Nanobody variants against a HigB family toxin

The target is a type II toxin-antitoxin system HigB family toxin from Rhodobacterales, possibly a single domain of it.

Target sequence: MLMIVVSTGRIESFIANHKRGQEAAGALRAWHKEAKAATWANPGELRDQYPKARPVGKGSGVTIFNIKGNHFRLVVKINYQAGVIKIEFIGTHKEYDNIDVGTVTWKN

Starting nanobody, numbered sequentially along the chain: EVQLVESGGGLVQAGGSLRLFCAASGFTLNKWYNAWLRQAPGKRREWVALIEPDGRTTYADSVKDRFTISRDNAKNTVSLQMNSLKPEDTAIYFCARFGDNEDVLWGQGTQVTVSS

Predicted complex (target, then binder):
């Protein structure tokens, strides 16, 4: 099942408004294109394509991607049953170091 | 009991329209992501349309501008208006809701058949 990416406004806002956003733009857009074309059924299939992606917490769906090497972090939450990827956070690695990824959840 | 029940499926000529309905019981729909997915014979289930708790909608490229997802909070229903139907839209259509976890609630599905 093809994935759907939601909350993409976070990516576009980062590109447009963050002081380093343009630096990440190509890599973020490439990631988005690849994610929309993916059929990841589980974390293993995701990591076959992104070996350095880091799932956080068993069964949570929270996954961290490196963007443009180690410069940027993209945090998503994935519901594999629905095929949905929600953008939760995008920032520099330094900004990422200041968040608690254990509290990243889909807001109801 | 928490459940989703789809209705409105049927046989329609190519170029025609149908409206599907999904009625929720046991919970409030607008606090969740709600989606329509479909599965054609011999194919994987694919998402069709999604509506977020805040009302933002997302569509598969294949149905964009032809299908509209909407939610009626008073009736606790989500619907899918399908216009300009094509034979390739033939599938079982499923309503789903989900949130933070992998906990997806599915309906039983409703058949849509588009004849040429």
């Amino acid at each position: 099942m093809l994935m759907i990416v939601v909350s993409t406004g976070r990516i576009e806002s980062f590109i447009a408004n963050h002081k380093r956003g343009q630096e990440a733009a190509g890599a973020l857009r490439a990631w988005h294109k690849e994610a929309k074309a993916a059929t990841w059924a589980n974390p293993g299939e995701l990591r076959d394509q992104y070996p350095k992606a880091r799932p956080v917490g068993k069964g949570s769906g929270v996954t961290i991607f490196n963007i443009k090497g180690n410069h940027f972090r993209l945090v998503v939450k994935i519901n594999y049953q629905a095929g949905v990827i929600k953008i939760e956070f995008i920032g520099t690695h330094k900004e990422y170091d200041n968040i608690d990824v254990g509290t990243v959840t889909w807001k109801n | 009991e928490v459940q989703l029940v789809e209705s409105g499926g049927g046989l329609v000529q190519a170029g025609g329209s149908l409206r599907l309905f999904c009625a929720a019981s046991g919970f409030t729909l607008n606090k969740w992501y709600n989606a329509w997915l479909r599965q054609a014979p011999g194919k994987r289930r694919e998402w069709v349309a999604l509506i977020e708790p805040d009302g933002r909608t997302t569509y598969a490229d294949s149905v964009k501008d032809r299908f509209t997802i909407s939610r009626d909070n008073a009736k606790n229903t989500v619907s899918l208006q399908m216009n300009s139907l094509k034979p390739e839209d033939t599938a079982i259509y499923f309503c789903a809701r989900f949130g933070d976890n992998e906990d997806v609630l599915w309906g039983q599905g409703t058949q849509v058949t588009v004849s040429s």

Every structure and binding outcome here comes from prediction, and none from measurement.

The first variant puts serine in place of the binder's Asn101, a CDR3 residue that grazes the target's Lys77 and Asn79. Predicted affinity is essentially unchanged. Serine keeps only the faint contact with Asn79, so this position seems to contribute little. The starting design remains the running best.

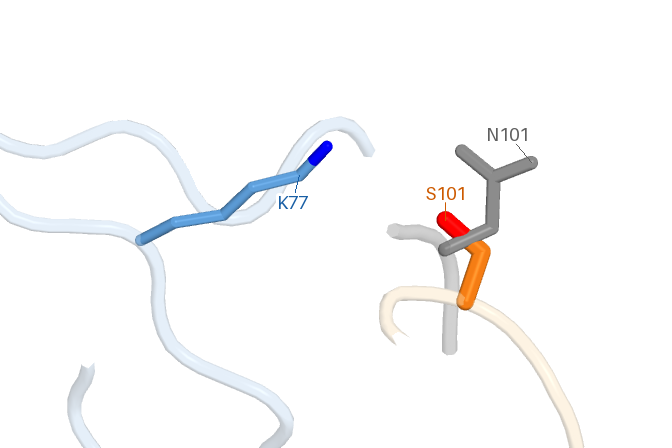
Serine in place of Asn101 near the target's Lys77, with the old side chain gray, the new one orange and the target blue. Only one of the repeated predictions is pictured each time, with dashes for its possible hydrogen bonds; the text follows the consensus of the predictions, so the two can differ.

Next comes alanine in place of Lys31, which sits in CDR1 without steady target contact. The modelled interaction is about as strong as before, and the mutation is dropped. Alanine also stays clear of the target, which probably explains why losing the charge matters little.

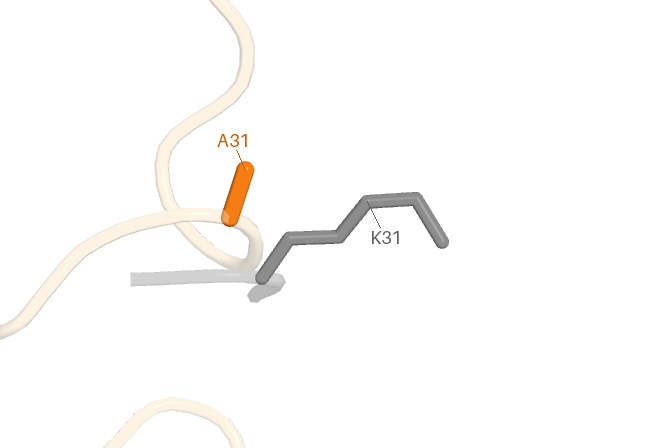
Alanine in place of Lys31, with no target residue close enough to draw.

Two CDR3 mutations follow, serine in place of Asp100 and isoleucine in place of Val104. Asp100 packs against the target's Thr105 and Trp106 and hydrogen-bonds to the latter's backbone, while Val104 rests on Gln81 and Ala82. The variant performs on a par with the running best in silico and is not kept. Ser100 contacts the target's Lys77 and Trp106, and Ile104 retains Ala82. The aspartate's hydrogen bond appears dispensable.

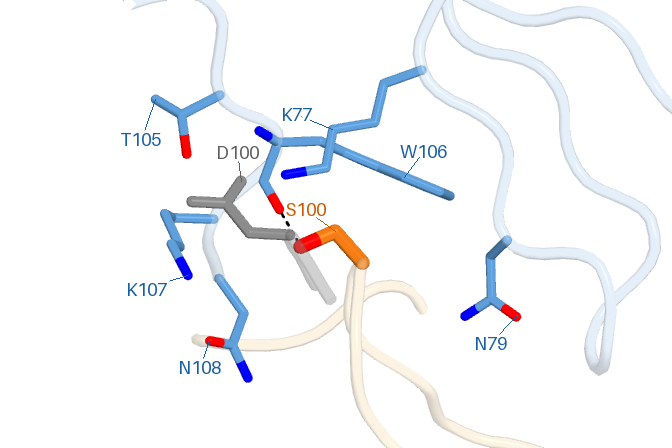
Serine in place of Asp100, among the target's Lys77, Asn79, Thr105 and Trp106.

Isoleucine in place of Asp100 is paired with arginine in place of Glu52, a CDR2 residue that only brushes the target's Val6 and Ser7. Little change in affinity is expected, so the starting design stays. Arg52 packs on Val6 and hydrogen-bonds to Ser7, and Ile100 leaves the target's Thr105 and Trp106 for Lys77. The binder's Leu50 loses Val6, so gains and losses may cancel.

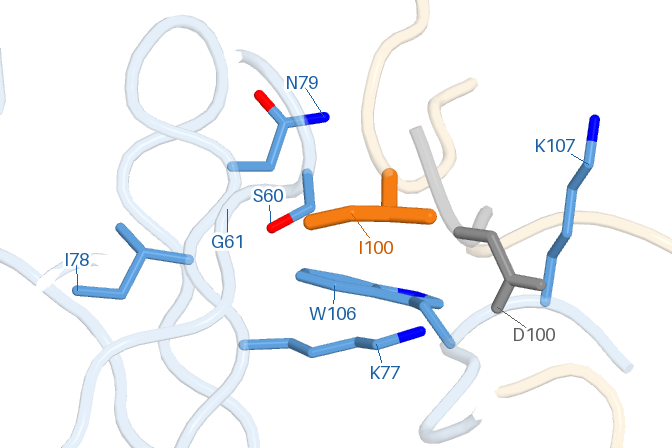
Isoleucine in place of Asp100, near the target's Lys77, Asn79 and Trp106.

The next variant has tyrosine in place of Thr58 in CDR2 and phenylalanine in place of Gly99 in CDR3. Thr58 lies against the target's Ile4, and Gly99 hardly reaches its Asn79 and Trp106. Predicted binding holds level, and neither mutation is retained. Tyr58 trades Ile4 for Val6 and a hydrogen bond to the backbone of Ser7, while Phe99 adds no firm contact. A new salt bridge from the binder's Asp100 to Lys77 brings no evident net benefit.

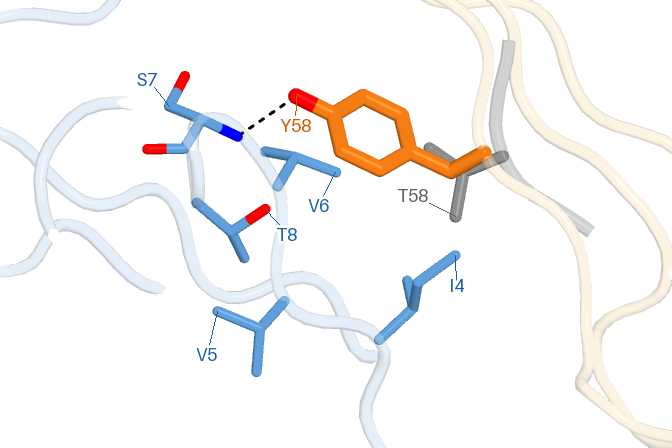
Tyrosine in place of Thr58, beside the target's Ile4 through Thr8.

Leucine now goes in place of both Asp100 and Glu102 in CDR3. Asp100 holds the target's Thr105 and Trp106, whereas Glu102 only skims Asn79 and Gln81. Predicted affinity increases, and this variant becomes the running best. The pose shifts, with Leu102 packing against the target's Lys77, Ile78, Asn79, Val84 and Lys86 and hydrogen-bonding to Asn79 through its backbone. The binder's Tyr33 moves onto Val6 and Ser7. Leucine plausibly suits a strand surface made of hydrophobic residues and the aliphatic stems of lysines. Since Leu100 makes only glancing contacts, Leu102 is the likelier contributor, though the pair is not separated.

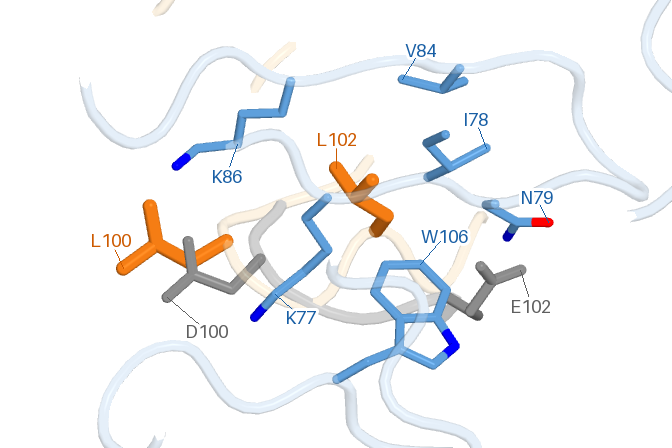
Leucines in place of Glu102 and Asp100 near the target's Lys77, Ile78, Asn79, Val84 and Lys86, with the old binder laid onto the new pose.

On this background comes phenylalanine in place of Tyr33, the CDR1 residue that packs on the target's Val6 and hydrogen-bonds to Ser7. The mutation is predicted to strengthen binding and joins the running best. Phe33 gives up the hydrogen bond, keeps Val6 and adds packing on Lys86. A hydroxyl must shed water to enter an interface, and here its bond may not repay that cost.

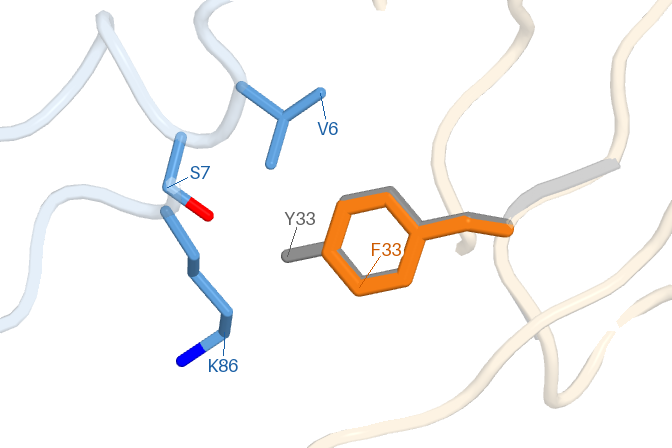
Phenylalanine in place of Tyr33, near the target's Val6, Ser7 and Lys86.

Serine in place of Thr58, which contacts the target's Ile4, comes with asparagine in place of Asp103, a CDR3 residue just touching Asn79. The modelled interaction gets weaker, and both are discarded. Ser58 loses steady contact, while Asn103 remains marginal. The binder's Trp47 stops packing on Ala82, and its Arg56 loses a salt bridge to Glu12, although its Asp61 gains one to Lys36. Either the missing threonine methyl or the missing charge could be responsible.

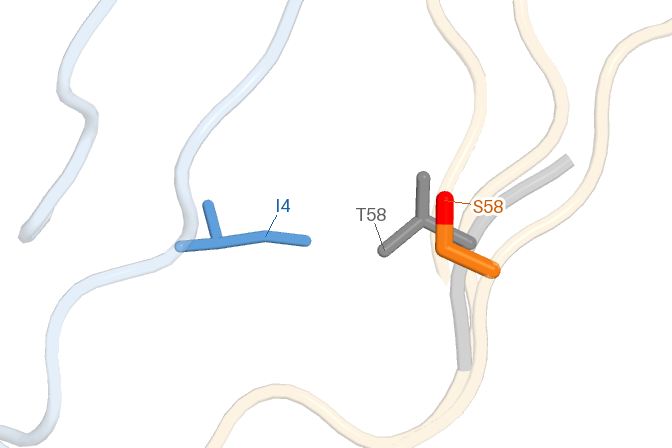
Serine in place of Thr58, next to the target's Ile4.

Another variant carries phenylalanine in place of Leu102 and tyrosine in place of Val104. Leu102 spans the target's patch of Lys77, Ile78, Asn79, Val84 and Lys86, while Val104 now only grazes Asn79 and Ala82. It underperforms the running best by a wide margin in silico and is set aside. In a shifted pose, Phe102 retains only Asn79, without the backbone hydrogen bond, and Tyr104 rests on Ala82. A flat ring may fit the patch less well than a branched chain, though the tyrosine could share the blame.

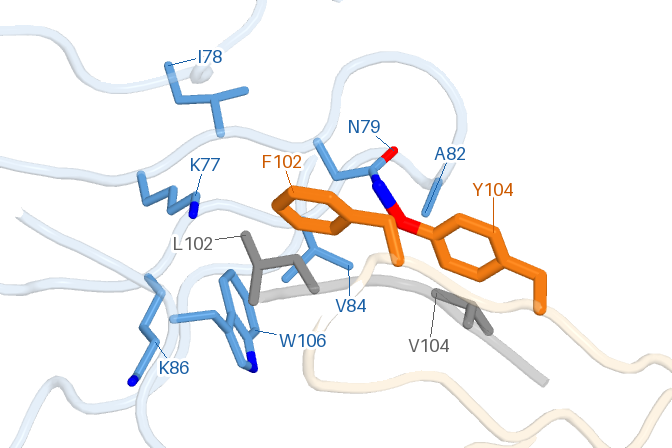
Phenylalanine in place of Leu102 and tyrosine in place of Val104, near the target's Lys77, Asn79, Ala82, Val84 and Lys86.

Histidine in place of Leu102, the occupant of that patch, is combined with tyrosine in place of Leu100, which lightly touches the target's Lys77, Lys86 and Glu88. Predicted affinity decreases sharply, so both leucines stay. The binder repositions, and Tyr100 packs on the target's Lys77 and Trp106, with a backbone-to-backbone hydrogen bond to Asn108. However, His102 scarcely reaches Asn79, and the binder's Phe33 loses Val6 and Lys86. The new contacts apparently cannot replace the lost hydrophobic packing.

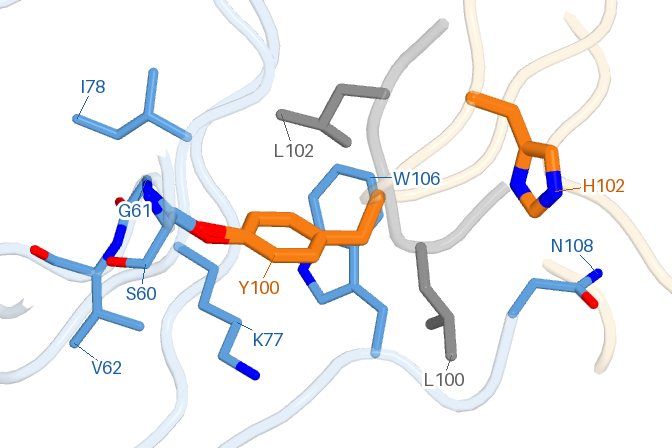
Tyrosine in place of Leu100 and histidine in place of Leu102 near the target's Lys77, Trp106 and Asn108, with the old binder laid onto the new pose.

Valine in place of Asn34 in CDR1 accompanies asparagine in place of Gly99 in CDR3. Neither original residue touches the target steadily in the running best. The pair is expected to reduce affinity greatly and is not adopted. The replacements make no steady contact either, yet the binder's Trp47 loses contacts with Ala82 and Gly83, and its Thr58 loses Ile4. An indirect effect on loop shape is possible, but the contacts do not reveal a cause.

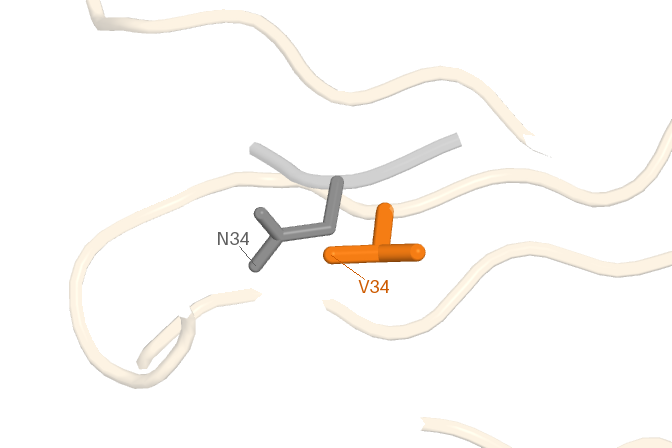
Valine in place of Asn34, with no target residue within drawing range.

Tyrosine in place of the lightly engaged Leu100 returns, now with tryptophan in place of Leu50, a CDR2 residue lying on the target's Ile4 and Val6. The modelled interaction is comparable, and the running best stands. Trp50 covers Val6 and Val84, while Tyr100 hydrogen-bonds to Glu88 and, through its backbone, to Lys86. The binder's Phe33 loses Val6, perhaps offsetting these gains. Tolerance of Tyr100 here points toward His102 as the earlier problem.

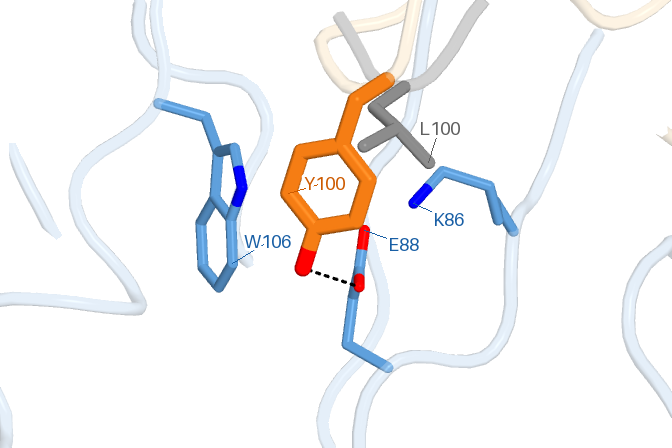
Tyrosine in place of Leu100, near the target's Lys86, Glu88 and Trp106.

A single mutation puts tryptophan in place of Phe98, the CDR3 ring packed against the target's Val6 and Val84. It is predicted to weaken binding substantially, and Phe98 is kept. Trp98 reaches the target's Asn79, Ala82, Val84 and Trp106, but the pose moves. Both this position and the binder's Phe33 lose Val6, and its Arg56 parts from Glu12. The larger ring probably cannot fit without displacing its neighbors.

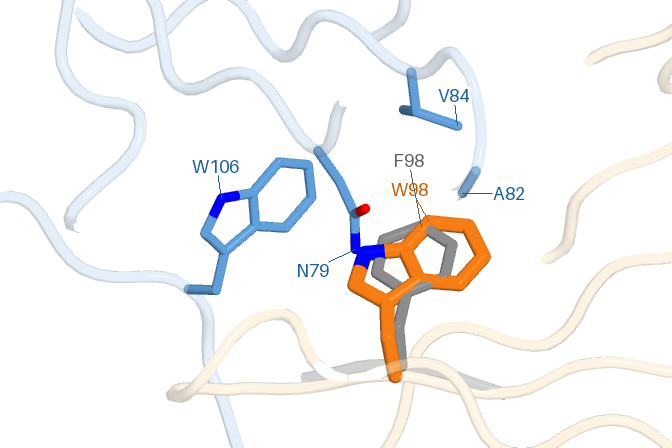
Tryptophan in place of Phe98 near the target's Asn79, Ala82, Val84 and Trp106, with the old binder laid onto the new pose.

Next are glycine in place of Leu102, which fills the target's patch around Ile78 and Val84, and isoleucine in place of Val104, loosely beside Asn79 and Ala82. This variant underperforms in silico and goes no further. The pose changes, Ile104 packs on Gln81 and Ala82, and Gly102 keeps only the backbone hydrogen bond to Asn79. Since Ile104 was tolerated in an earlier variant, the missing leucine side chain is the likelier cause.

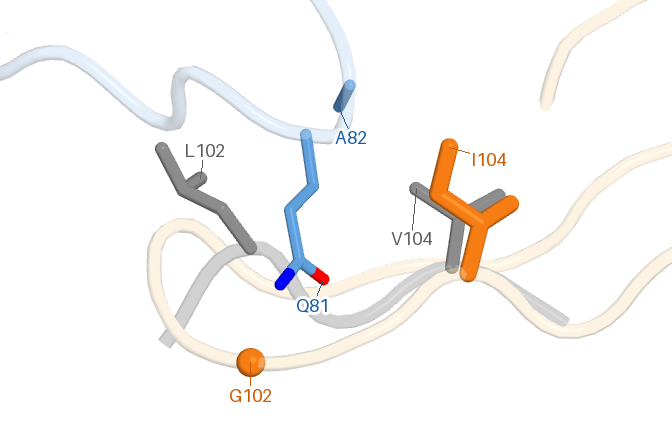
Glycine in place of Leu102 and isoleucine in place of Val104, with the target's Gln81 and Ala82, and the old binder laid onto the new pose.

Valine in place of Leu29 in CDR1 is tried with leucine in place of Thr57 in CDR2. Both original residues lack steady target contact. Together the mutations are expected to enhance affinity, and both enter the running best. Neither new side chain engages the target, so the contacts leave the gain unexplained, and it cannot be assigned to either mutation.

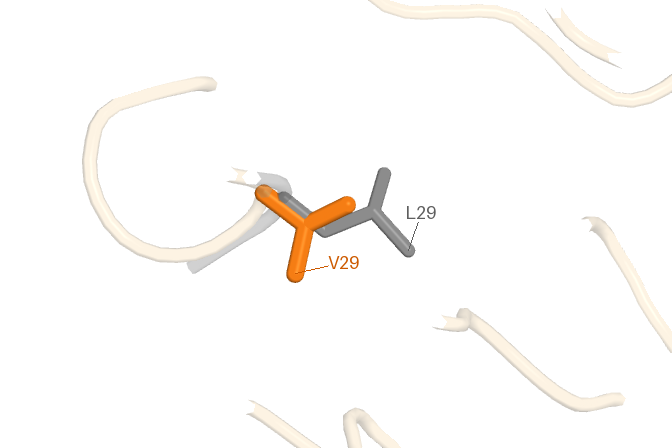
Valine in place of Leu29, with no target residue near enough to show.

The following variant has glycine in place of Phe98, which covers the target's Val6 and Val84, and alanine in place of Leu102, which covers the patch from Lys77 to Lys86. The modelled interaction gets much weaker, and the variant is rejected. Gly98 has no steady contact, and Ala102 keeps just the backbone bond to Asn79. As the pose shifts, the binder's Phe33 slides from Val6 and Lys86 to Val84. Removing both large side chains likely strips away the hydrophobic center of the interface.

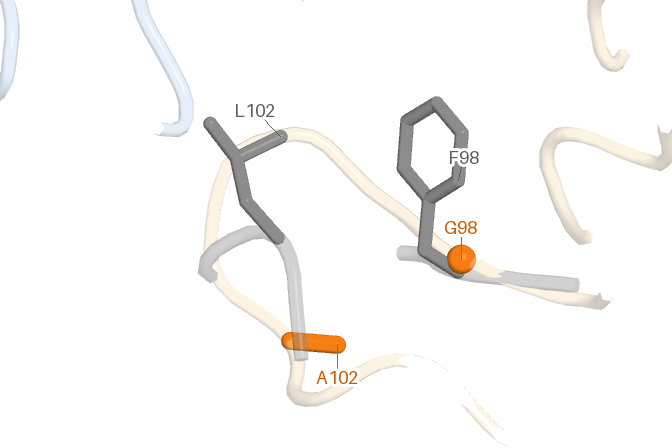
Alanine in place of Leu102 and glycine in place of Phe98, with the old binder laid onto the new pose and no target residue close enough to draw.

In CDR2, leucine in place of Glu52 is joined by tyrosine in place of Thr58. Glu52 now packs on the target's Val6 and hydrogen-bonds to the backbone of Ser7, while Thr58 meets Ile4. Predicted affinity falls steeply, leaving the running best unchanged. No reliable binding arrangement emerges, so new contacts cannot be assigned. Arg52 and Tyr58 were each tolerated in variants of the starting design, hinting that position 52 needs a polar group, although the pose has since changed.

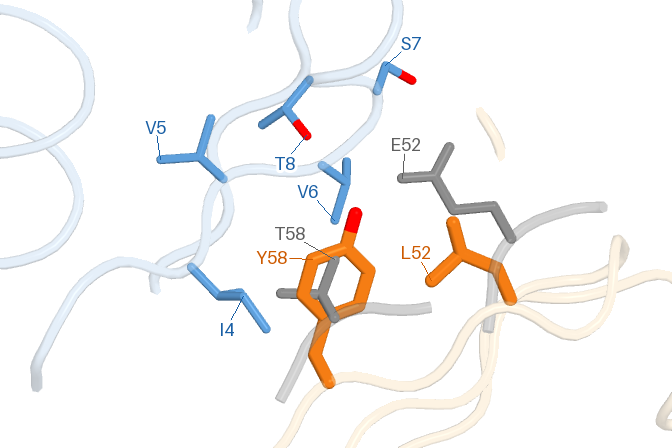
Tyrosine in place of Thr58 and leucine in place of Glu52, with the target's Ile4 through Thr8.

Leucine is then tried in place of Phe33, which lies against the target's Val6 and Lys86. A large decrease in affinity is predicted, so phenylalanine stays. Leu33 keeps Val6 but loses Lys86, while the binder's Phe98 loses Val6 and its Trp47 stops packing on Ala82. A new hydrogen bond from its Asn101 to Lys77 does not appear to compensate. The ring's breadth may be needed both to reach Lys86 and to support neighboring side chains.

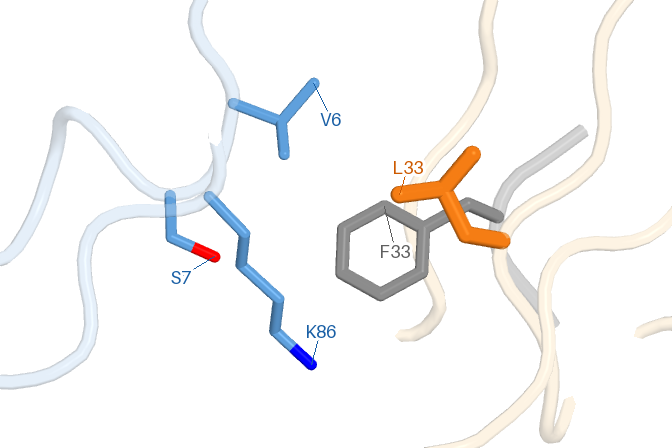
Leucine in place of Phe33, near the target's Val6, Ser7 and Lys86.

Leucine also goes in place of Asp103 in CDR3, which has no steady target contact in the running best. The variant strongly underperforms in silico and is not carried forward. Leu103 merely brushes the target's Gln81, but the pose shifts, pulling the binder's Phe33 off Val6 and Lys86 and its Phe98 off Val6. Aspartate may help hold the loop's shape, which would also fit the predicted loss in the variant containing Asn103.

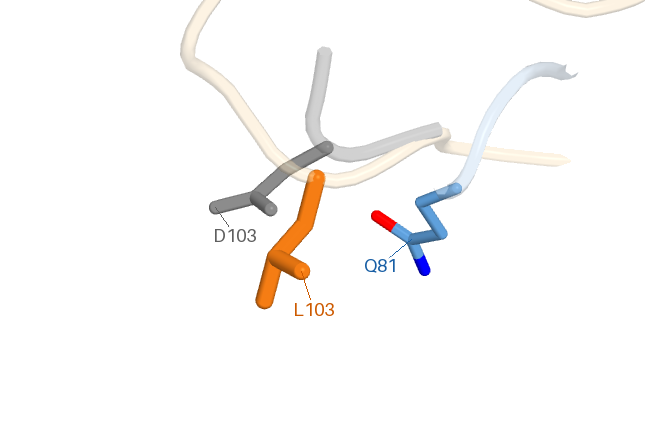
Leucine in place of Asp103 near the target's Gln81, with the old binder laid onto the new pose.

The best design overall carries Val29, Phe33, Leu57, Leu100 and Leu102. It far outperforms the starting nanobody in silico, and its interface is predicted with moderate confidence.

Final sequence: EVQLVESGGGLVQAGGSLRLFCAASGFTVNKWFNAWLRQAPGKRREWVALIEPDGRLTYADSVKDRFTISRDNAKNTVSLQMNSLKPEDTAIYFCARFGLNLDVLWGQGTQVTVSS

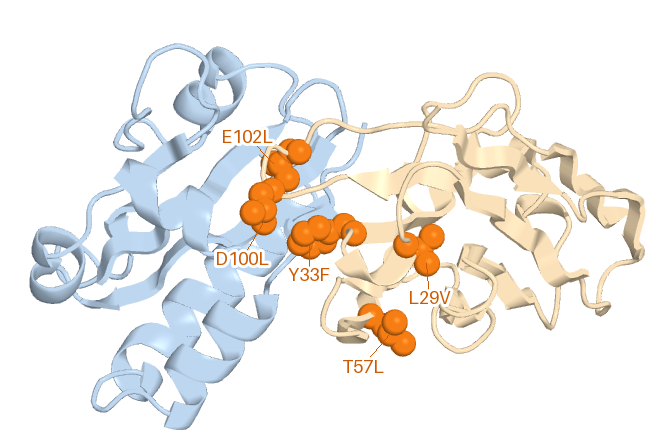
The final complex, with the target pale blue, the binder pale orange and the side chains that differ from the start as orange spheres.

The predictions favor a binder that covers the target's exposed strands with well-fitted hydrophobic side chains. Leucine at binder position 102 occupies the patch of Lys77, Ile78, Asn79, Val84 and Lys86, with a backbone hydrogen bond to Asn79. Phenylalanines at 33 and 98 share the target's Val6 and reach Lys86 and Val84, respectively. Around them, the binder's Trp47, Leu50 and Thr58 cover Ile4, its Glu52 supplies a polar bond to the backbone of Ser7, and its framework Trp106 rests on Ala82. Position 100 appears more permissive.

The predictions disfavor tryptophan at 98, leucine at 33 and leucine at 103, each tested alone. Variants with tiny or ring-shaped side chains at 102 also lose predicted affinity, always alongside another mutation. Residues without steady target contact, such as the binder's Asp103, Asn34 and Gly99, warrant care, and extra hydrogen bonds or salt bridges are not expected to make up for disturbed central packing.